Q: A tryptophan flanked by histidines marks this site on the bacillithiol system protein YtxJ of Salisediminibacterium halotolerans.

The target is: MKMYKLIRQDDLDAMINQHSRFLLYKNSTTCPVSTEAFEEVRSYSEEDEALPVAYLHVQEAREASDYAANYFDVRHKSPQILLVENGSCSWNASHWHITADAIRSVAEK

The starting antibody Fv is: VH: DVHLQESGPGLVKPSQSLSLTCYVTGYSITRGGQWTWIRQFPGNKLEWMGYIDHDGNTEYNPSLKNRISITRDTSKNQFFLKLNSVTAEDTASYYCAAEGREKKIFRSYWGQGTTLTVSS VL: QIVLTQSPAIMSASPGEKVTLTCSASSTVNANYVYWYQQKPGSSPKLWIYSASKLASGVPARFSGSGSGTSYSLTISSLEAEDGASYFCHQDHQGLATFGGGTKLEIK

Computed backbone of the complex, before any changes:
Amino acid sequence: MKMYKLIRQDDLDAMINQHSRFLLYKNSTTCPVSTEAFEEVRSYSEEDEALPVAYLHVQEAREASDYAANYFDVRHKSPQILLVENGSCSWNASHWHITADAIRSVAEK
Amino acid sequence: DVHLQESGPGLVKPSQSLSLTCYVTGYSITRGGQWTWIRQFPGNKLEWMGYIDHDGNTEYNPSLKNRISITRDTSKNQFFLKLNSVTAEDTASYYCAAEGREKKIFRSYWGQGTTLTVSS
Amino acid sequence: QIVLTQSPAIMSASPGEKVTLTCSASSTVNANYVYWYQQKPGSSPKLWIYSASKLASGVPARFSGSGSGTSYSLTISSLEAEDGASYFCHQDHQGLATFGGGTKLEIK
């Protein structure tokens, strides 16, 4: 499985401890824009050189989502993707800016 | 098709607040998107002012953040600009806009613009 | 905030000429979030190029875009009279968007 589902705060802590670089995708299950953004993230995750992708559904993982916003000091948006490097967010995008091309371009740096 | 139209008073006195409405049809502002205000000064310079997104979160141009408020009424599918303490330098054409990607095609939707003059 | 500089403010060219408009950013921007807008008098700006190099729907193939980092350009391979307009570059770096000052392209 190229994607890791997060439900609780501990799941995010595990990702931070296990991976020096990964992507965190916050999905909204009630927002149609999130459907297209999630397809872009999934498409990226299937690439051979893809970073690990963690995702959460905000509606079922609100505490983990709030924890991530506070921990990384990045205002919550949904859909939203963050590039996490050594426990810090170095890049993020939301809404229509979430594309496989954009993710790849920042992941390859 | 998404359609946006601005409405406002045309003329505002210095030190008052300007208030504008964007009427949105063809797409629900709570479904997705960043519902944006942009203004164009005499001399054609464009300035991004800020947005309200589908979740109600706002982002503002730092140069305006002490004076600007962007709000919405989801039942009417409208969003609003309020700019306080206006001066002649706020005289501009004001646009509401939204940008998005749909089926991998990026699109940009702009209203026709409404001119607002700040004059004694 | 990232400053986008378009110079000169006004450029003149004749039909059939190749025209290149430039946009310089004060710091590195993500090319996926670089846009160009065309605006004619009396109209709102229209999206012309997105992701630095992709043509918006309905834009003639004589237009192209390129660039990376701090340097971006819009090129018209063979200018036509209808191309007279103001062109604005635009970037959306991490949600804080800015516009260039624009270049007005005048047809001789």
């Amino acid at each position: 499985m190229k994607m890791y589902k997060l439900i609780r705060q501990d799941d995010l802590d595990a990702m931070i401890n296990q991976h020096s670089r990964f992507l965190l995708y916050k999905n909204s299950t009630t927002c149609p824009v999130s459907t297209e953004a999630f397809e872009e993230v999934r498409s990226y995750s299937e690439e051979d050189e893809a970073l690990p992708v963690a995702y959460l559904h905000v509606q079922e993982a609100r505490e983990a989502s709030d924890y991530a916003a506070n921990y990384f000091d990045v205002r919550h948006k949904s859909p939203q993707i963050l590039l996490v490097e050594n426990g810090s967010c170095s890049w993020n995008a939301s809404h229509w800016h979430i594309t496989a091309d954009a993710i790849r371009s920042v992941a390859e740096k | 098709d998404v359609h946006l139209q601005e409405s406002g008073p045309g003329l505002v006195k210095p030190s008052q607040s300007l208030s504008l409405t964007c009427y949105v049809t063809g797409y629900s502002i709570t479904r997705g998107g960043q519902w944006t205000w942009i203004r164009q000064f005499p001399g054609n310079k464009l300035e991004w002012m800020g947005y309200i997104d589908h979740d109600g979160n706002t982002e503002y141009n730092p140069s305006l953040k002490n004076r600007i408020s962007i709000t919405r009424d989801t039942s009417k599918n409208q969003f609003f600009l309020k700019l306080n303490s206006v001066t002649a330098e706020d005289t501009a054409s004001y646009y509401c806009a939204a940008e998005g990607r749909e089926k991998k095609i990026f699109r940009s939707y702009w209203g026709q613009g409404t001119t607002l003059t700040v004059s004694s | 905030q990232i400053v986008l500089t378009q110079s000169p403010a006004i450029m003149s060219a004749s039909p059939g000429e190749k025209v290149t408009l430039t946009c310089s950013a004060s710091s590195t921007v993500n090319a996926n979030y670089v846009y160009w807008y065309q605006q004619k008098p009396g109209s709102s700006p229209k999206l012309w190029i997105y992701s630095a190099s992709k043509l918006a729907s309905g834009v003639p193939a004589r237009f192209s875009g390129s660039g990376s980092g701090t340097s971006y350009s819009l090129t018209i391979s063979s200018l036509e009279a209808e191309d007279g307009a103001s062109y604005f570059c635009h970037q959306d770096h991490q949600g804080l968007a800015t516009f260039g000052g624009g270049t007005k392209l005048e047809i001789k």

How should I read the results?

A: All structures here are modeled, so every effect on binding is a prediction, not a measurement. Numbering is sequential along each chain, and residues without VH or VL belong to the target.

Q: What happens with VH Arg31 to Thr plus VL Tyr33 to Ile?

A: Predicted affinity decreases sharply. Originally, VH Arg31 rests against Pro32, while VL Tyr33 contacts His97 and Ala102 and hydrogen-bonds to the His97 backbone. The variant has no reliable pose, and neither replacement can be blamed alone.

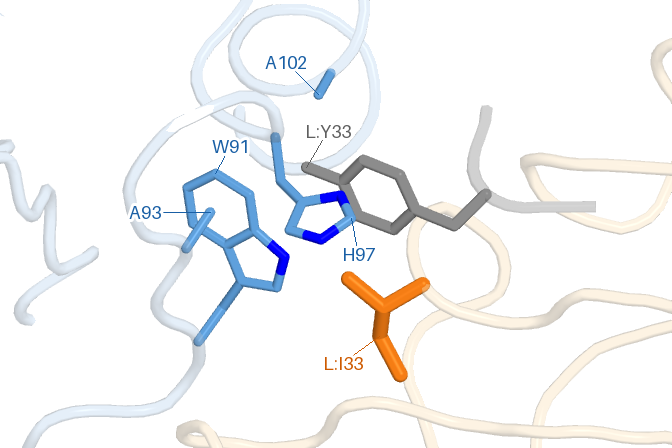
VL Tyr33 (gray) to Ile (orange), with target Trp91, His97 and Ala102 in blue. Throughout, dashed lines are the polar contacts of just the one model drawn; some don't hold up in repeat predictions, and the text doesn't count them.

Q: And VH His54 to Tyr with VH Gly100 to His?

A: The pair ranks far lower. VH His54 bonds to the Ser78 backbone and lies against His95, while VH Gly100 grazes Trp96. Larger side chains may crowd these loops, though their placement is uncertain.

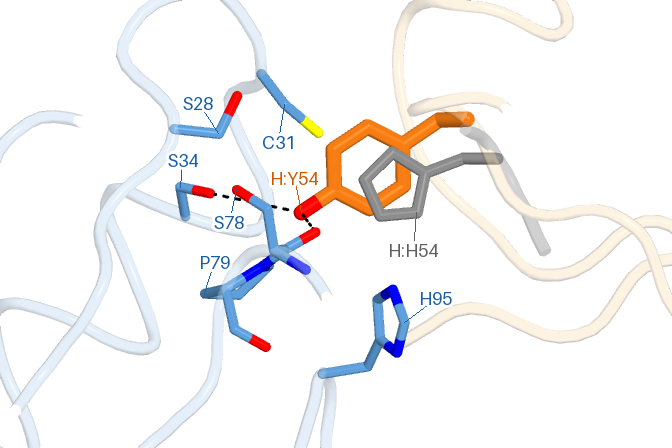
VH His54 to Tyr, near Cys31, Ser78 and His95.

Q: What about VL Tyr33 to His alone?

A: It is predicted to be strongly deleterious. This parent sequence may depend on the larger CDR-L1 ring covering His97 and Ala102, but no dependable pose confirms that.

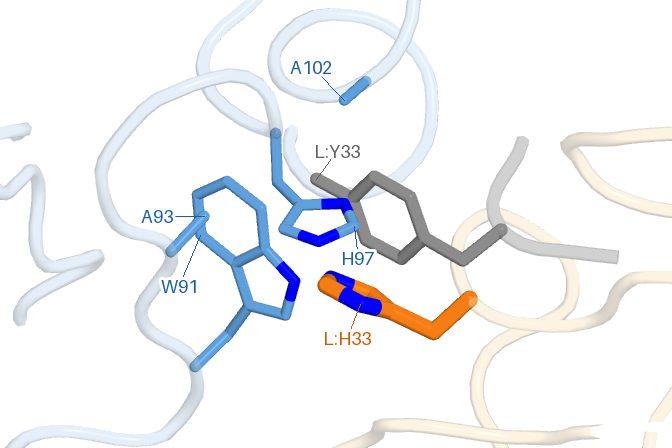
VL Tyr33 to His, beside His97 and Ala102.

Q: How does VH Arg101 to Ile fare?

A: It ranks lower. This CDR-H3 arginine leans on Thr99. Isoleucine lacks its reach and charge, either of which might matter, but the new contacts are unresolved.

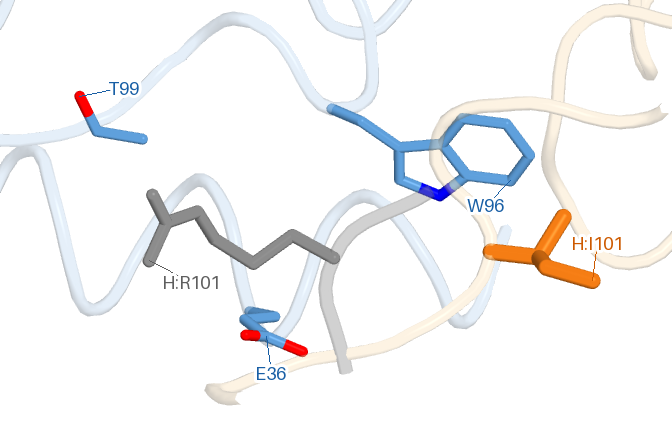
VH Arg101 to Ile, overlaid on the earlier pose near Glu36, Trp96 and Thr99.

Q: What of VH Gly100 to Gln with VL Asp92 to Tyr?

A: Predicted affinity increases, making this the parent sequence. VH Gln100 still only brushes Trp96, and VL Tyr92 stays against His97 without aspartate's hydrogen bond. Elsewhere, VH Gln34 gains a bond to Ser94 and VL Gln94 to the Asn92 backbone, while VH Tyr51 loses its bond to Lys77. The benefit may come from this rearrangement, and belongs to the pair.

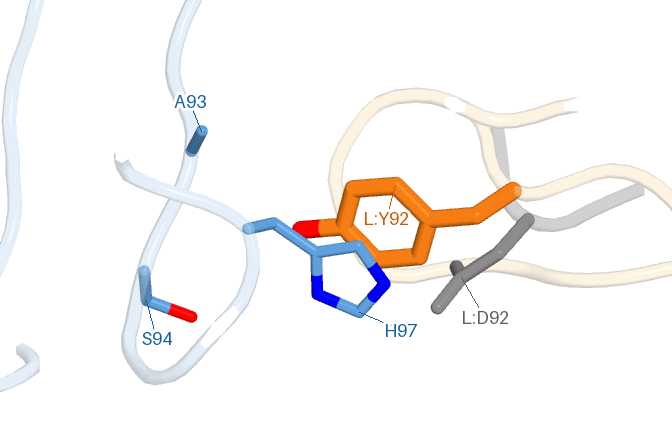
VL Asp92 to Tyr, with Ala93, Ser94 and His97.

Q: And VH Gly32 to Ala plus VH Asp55 to Val?

A: This step ranks far lower, leaving no trustworthy pose. VH Gly32 skims Val33, where space may be tight, and valine cannot reproduce the side-chain hydrogen bonding of VH Asp55, which engages Ser78. Either could contribute.

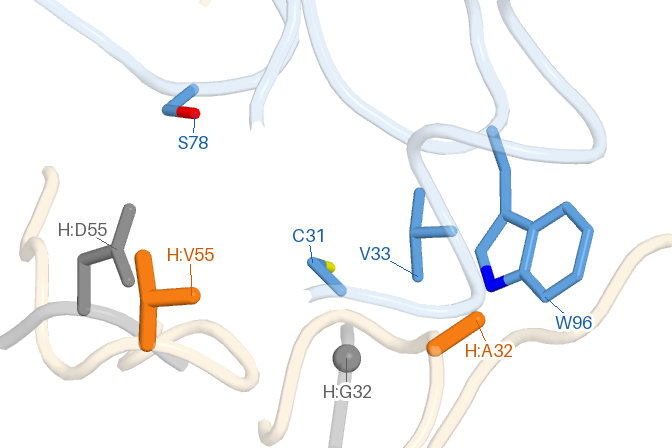
VH Gly32 to Ala and VH Asp55 to Val, near Val33 and Ser78.

Q: What does VH His54 to Phe do?

A: Predicted affinity decreases. Phenylalanine still nestles against Cys31 and His95 and adds Pro79, but loses histidine's hydrogen bonds to His95 and the Ser78 backbone. Although contacts also change elsewhere, this CDR-H2 position appears to need a polar ring.

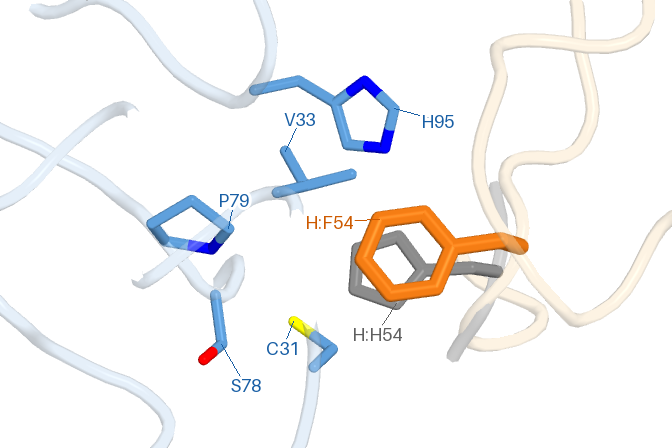
VH His54 to Phe, among Cys31, Ser78, Pro79 and His95.

Q: How about VH Thr58 to Ile with VL Tyr33 to Ile?

A: The combination is predicted to be neutral and is not kept. VH Ile58 makes fuller contact with Arg75, while VL Ile33 still touches His97 but gives up the backbone bond, Trp91 and Ala102. The pose shifts, and gains may offset losses.

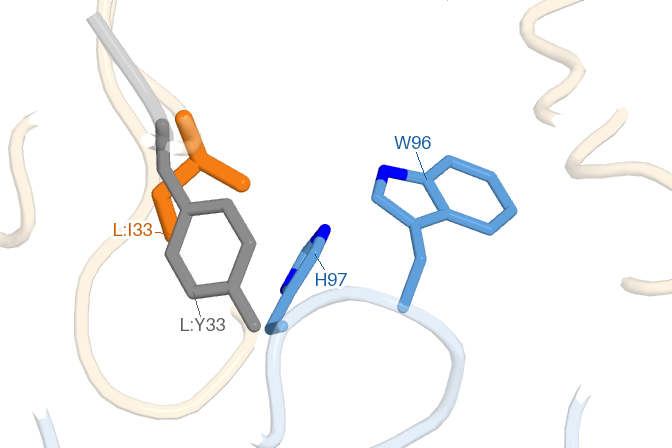
VL Tyr33 to Ile near Trp96 and His97, with the old binder overlaid on the new pose.

Q: And VH Gln100 to Leu with VL Tyr92 to Ser?

A: A large decrease in predicted affinity follows. Serine removes the ring lying against His97, and leucine puts a nonpolar group at the edge of Trp96. Their effects are inseparable here, and the binding geometry is uncertain.

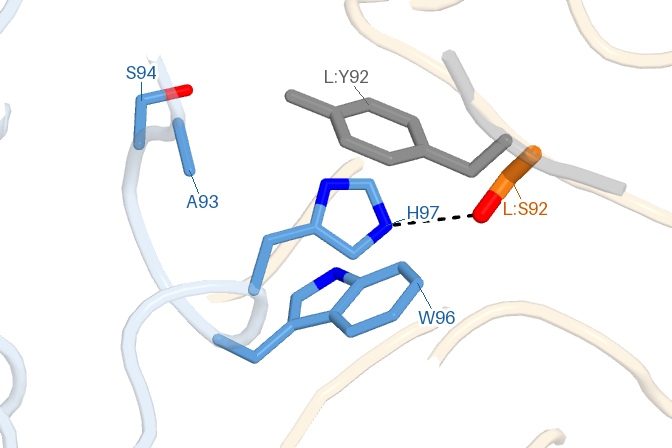
VL Tyr92 to Ser, beside Ala93, Ser94 and His97.

Q: What comes of VH Tyr27 to Val plus VH His54 to Phe?

A: It ranks far lower, without a credible pose. Phenylalanine alone costs less, so VH Tyr27 probably matters despite its marginal contact with Trp96, perhaps by shaping CDR-H1.

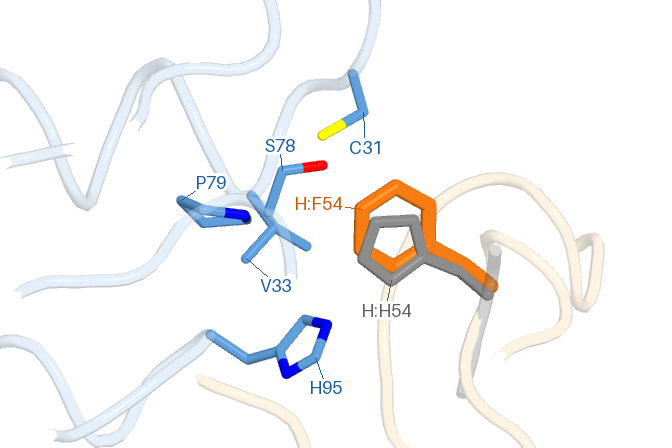
VH His54 to Phe, with Cys31, Ser78 and His95.

Q: What about VH Glu99 to Phe?

A: Predicted affinity is essentially unchanged, and the parent sequence stays. The hydrogen bond to Trp96 uses this residue's backbone and survives. The new ring also presses against Trp96, yet the added contact brings no evident benefit.

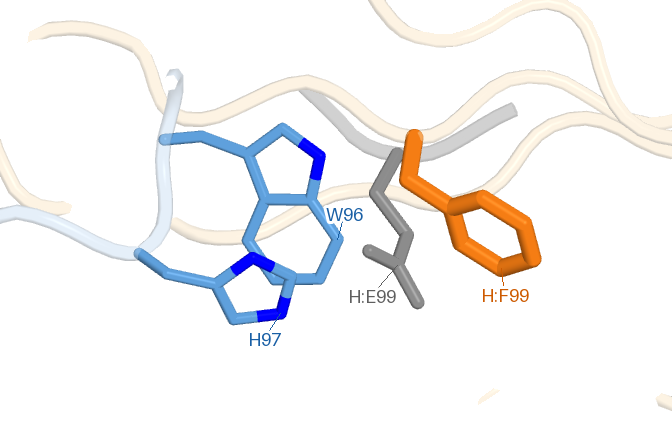
VH Glu99 to Phe, next to Trp96 and His97.

Q: And VH Lys104 to Leu with VL Tyr35 to Glu?

A: Together they are predicted to be strongly deleterious. Leucine cannot keep lysine's salt bridge to Glu40, and glutamate puts a charge where VL Tyr35 lightly meets His97. No reliable structure distinguishes these explanations.

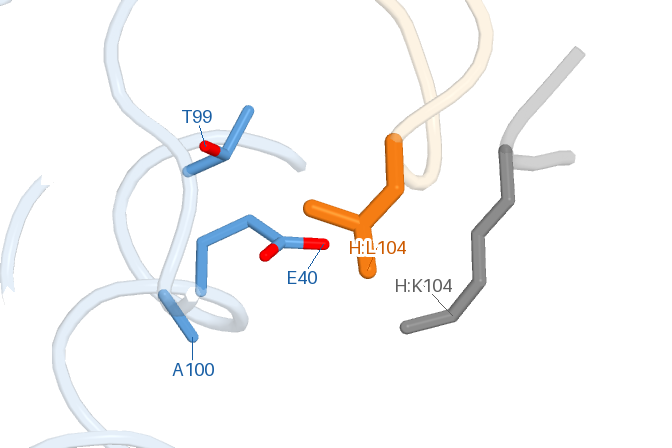
VH Lys104 to Leu, overlaid on the earlier pose near Glu40 and Thr99.

Q: How do VL Tyr33 to His and VL Gln94 to Lys fare?

A: They rank higher, and both enter the parent sequence. VL His33 loses Trp91 but retains the His97 backbone bond and contact with His97 and Ala102. VL Lys94 bonds to the Ser90 backbone instead of Asn92, and VL Asn30 now engages Ala102. The same histidine ranks far lower in the starting design, so its effect apparently depends on the surrounding sequence.

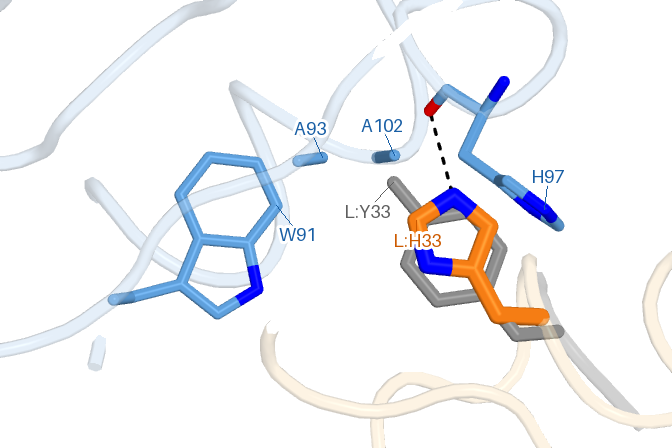
VL Tyr33 to His, near Trp91, His97 and Ala102.

Q: What does VL Lys94 to Tyr do?

A: Predicted affinity decreases steeply. Lysine's flexible chain reaches from CDR-L3 to the Ser90 backbone. A rigid ring may be unable to follow, though its position is unresolved.

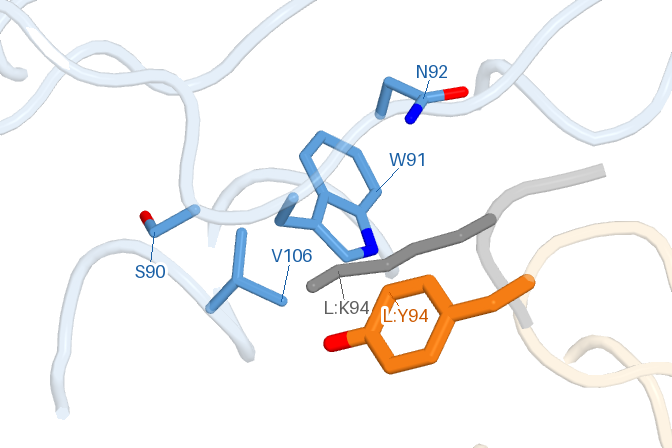
VL Lys94 to Tyr, alongside Ser90, Trp91 and Asn92.

Q: And VH Gln34 to Glu?

A: This is predicted to be strongly beneficial and is carried forward. Glutamate drops the hydrogen bond to Ser94 but keeps those to His95 and His97. A similarly sized carboxylate plausibly accepts stronger bonds from histidines, especially if either is protonated. Elsewhere, VH Tyr51 meets His95 and VL Lys54 gains a salt bridge to Asp101.

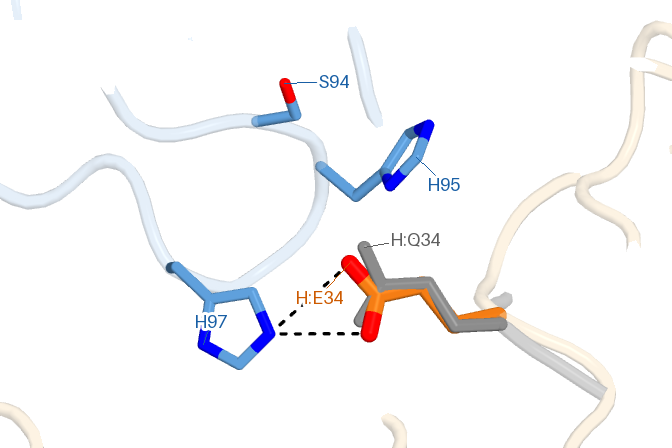
VH Gln34 to Glu, with Ser94, His95 and His97.

Q: What about VH Glu34 to Tyr?

A: It ranks far lower, with no convincing pose. Tyrosine removes the charge facing His95 and His97 and is probably too bulky there.

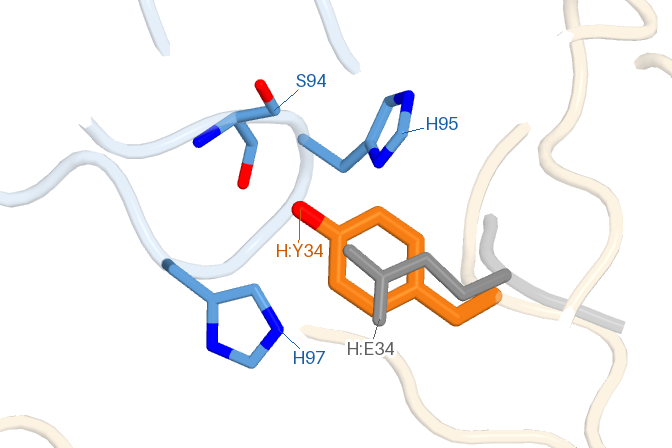
VH Glu34 to Tyr, overlaid on the earlier pose near His95 and His97.

Q: Which design ranks highest overall?

A: The one combining VH Gln34 to Glu, VH Gly100 to Gln, VL Tyr33 to His, VL Asp92 to Tyr and VL Gln94 to Lys. It ranks far above the start, with a confidently modeled interface.

Its sequence is: VH: DVHLQESGPGLVKPSQSLSLTCYVTGYSITRGGEWTWIRQFPGNKLEWMGYIDHDGNTEYNPSLKNRISITRDTSKNQFFLKLNSVTAEDTASYYCAAEQREKKIFRSYWGQGTTLTVSS VL: QIVLTQSPAIMSASPGEKVTLTCSASSTVNANHVYWYQQKPGSSPKLWIYSASKLASGVPARFSGSGSGTSYSLTISSLEAEDGASYFCHQYHKGLATFGGGTKLEIK

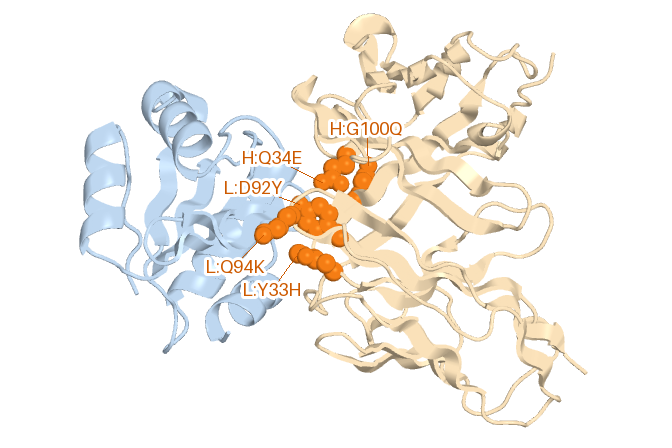
The final complex, with the target pale blue, the binder pale orange and changed side chains as orange spheres.

Q: What does this target want from a binder?

A: The predictions favor polar partners around the His95 to His97 loop, above all a carboxylate at VH 34, along with a hydrogen-bonding ring at VH 54. They also favor long, basic side chains at VL 94, reaching the Ser90 backbone, and VH 101, which finally pairs with Glu36 and Glu40. Rings at VL 33 and VL 92 against His97, lysine at VH 104 and aspartate at VH 55 appear useful, though that evidence depends on context or paired replacements.

They disfavor tyrosine at VH 34 or VL 94, phenylalanine at VH 54 and isoleucine at VH 101. On this surface, hydrophobic bulk looks like a poor substitute for a well-placed hydrogen bond or charge.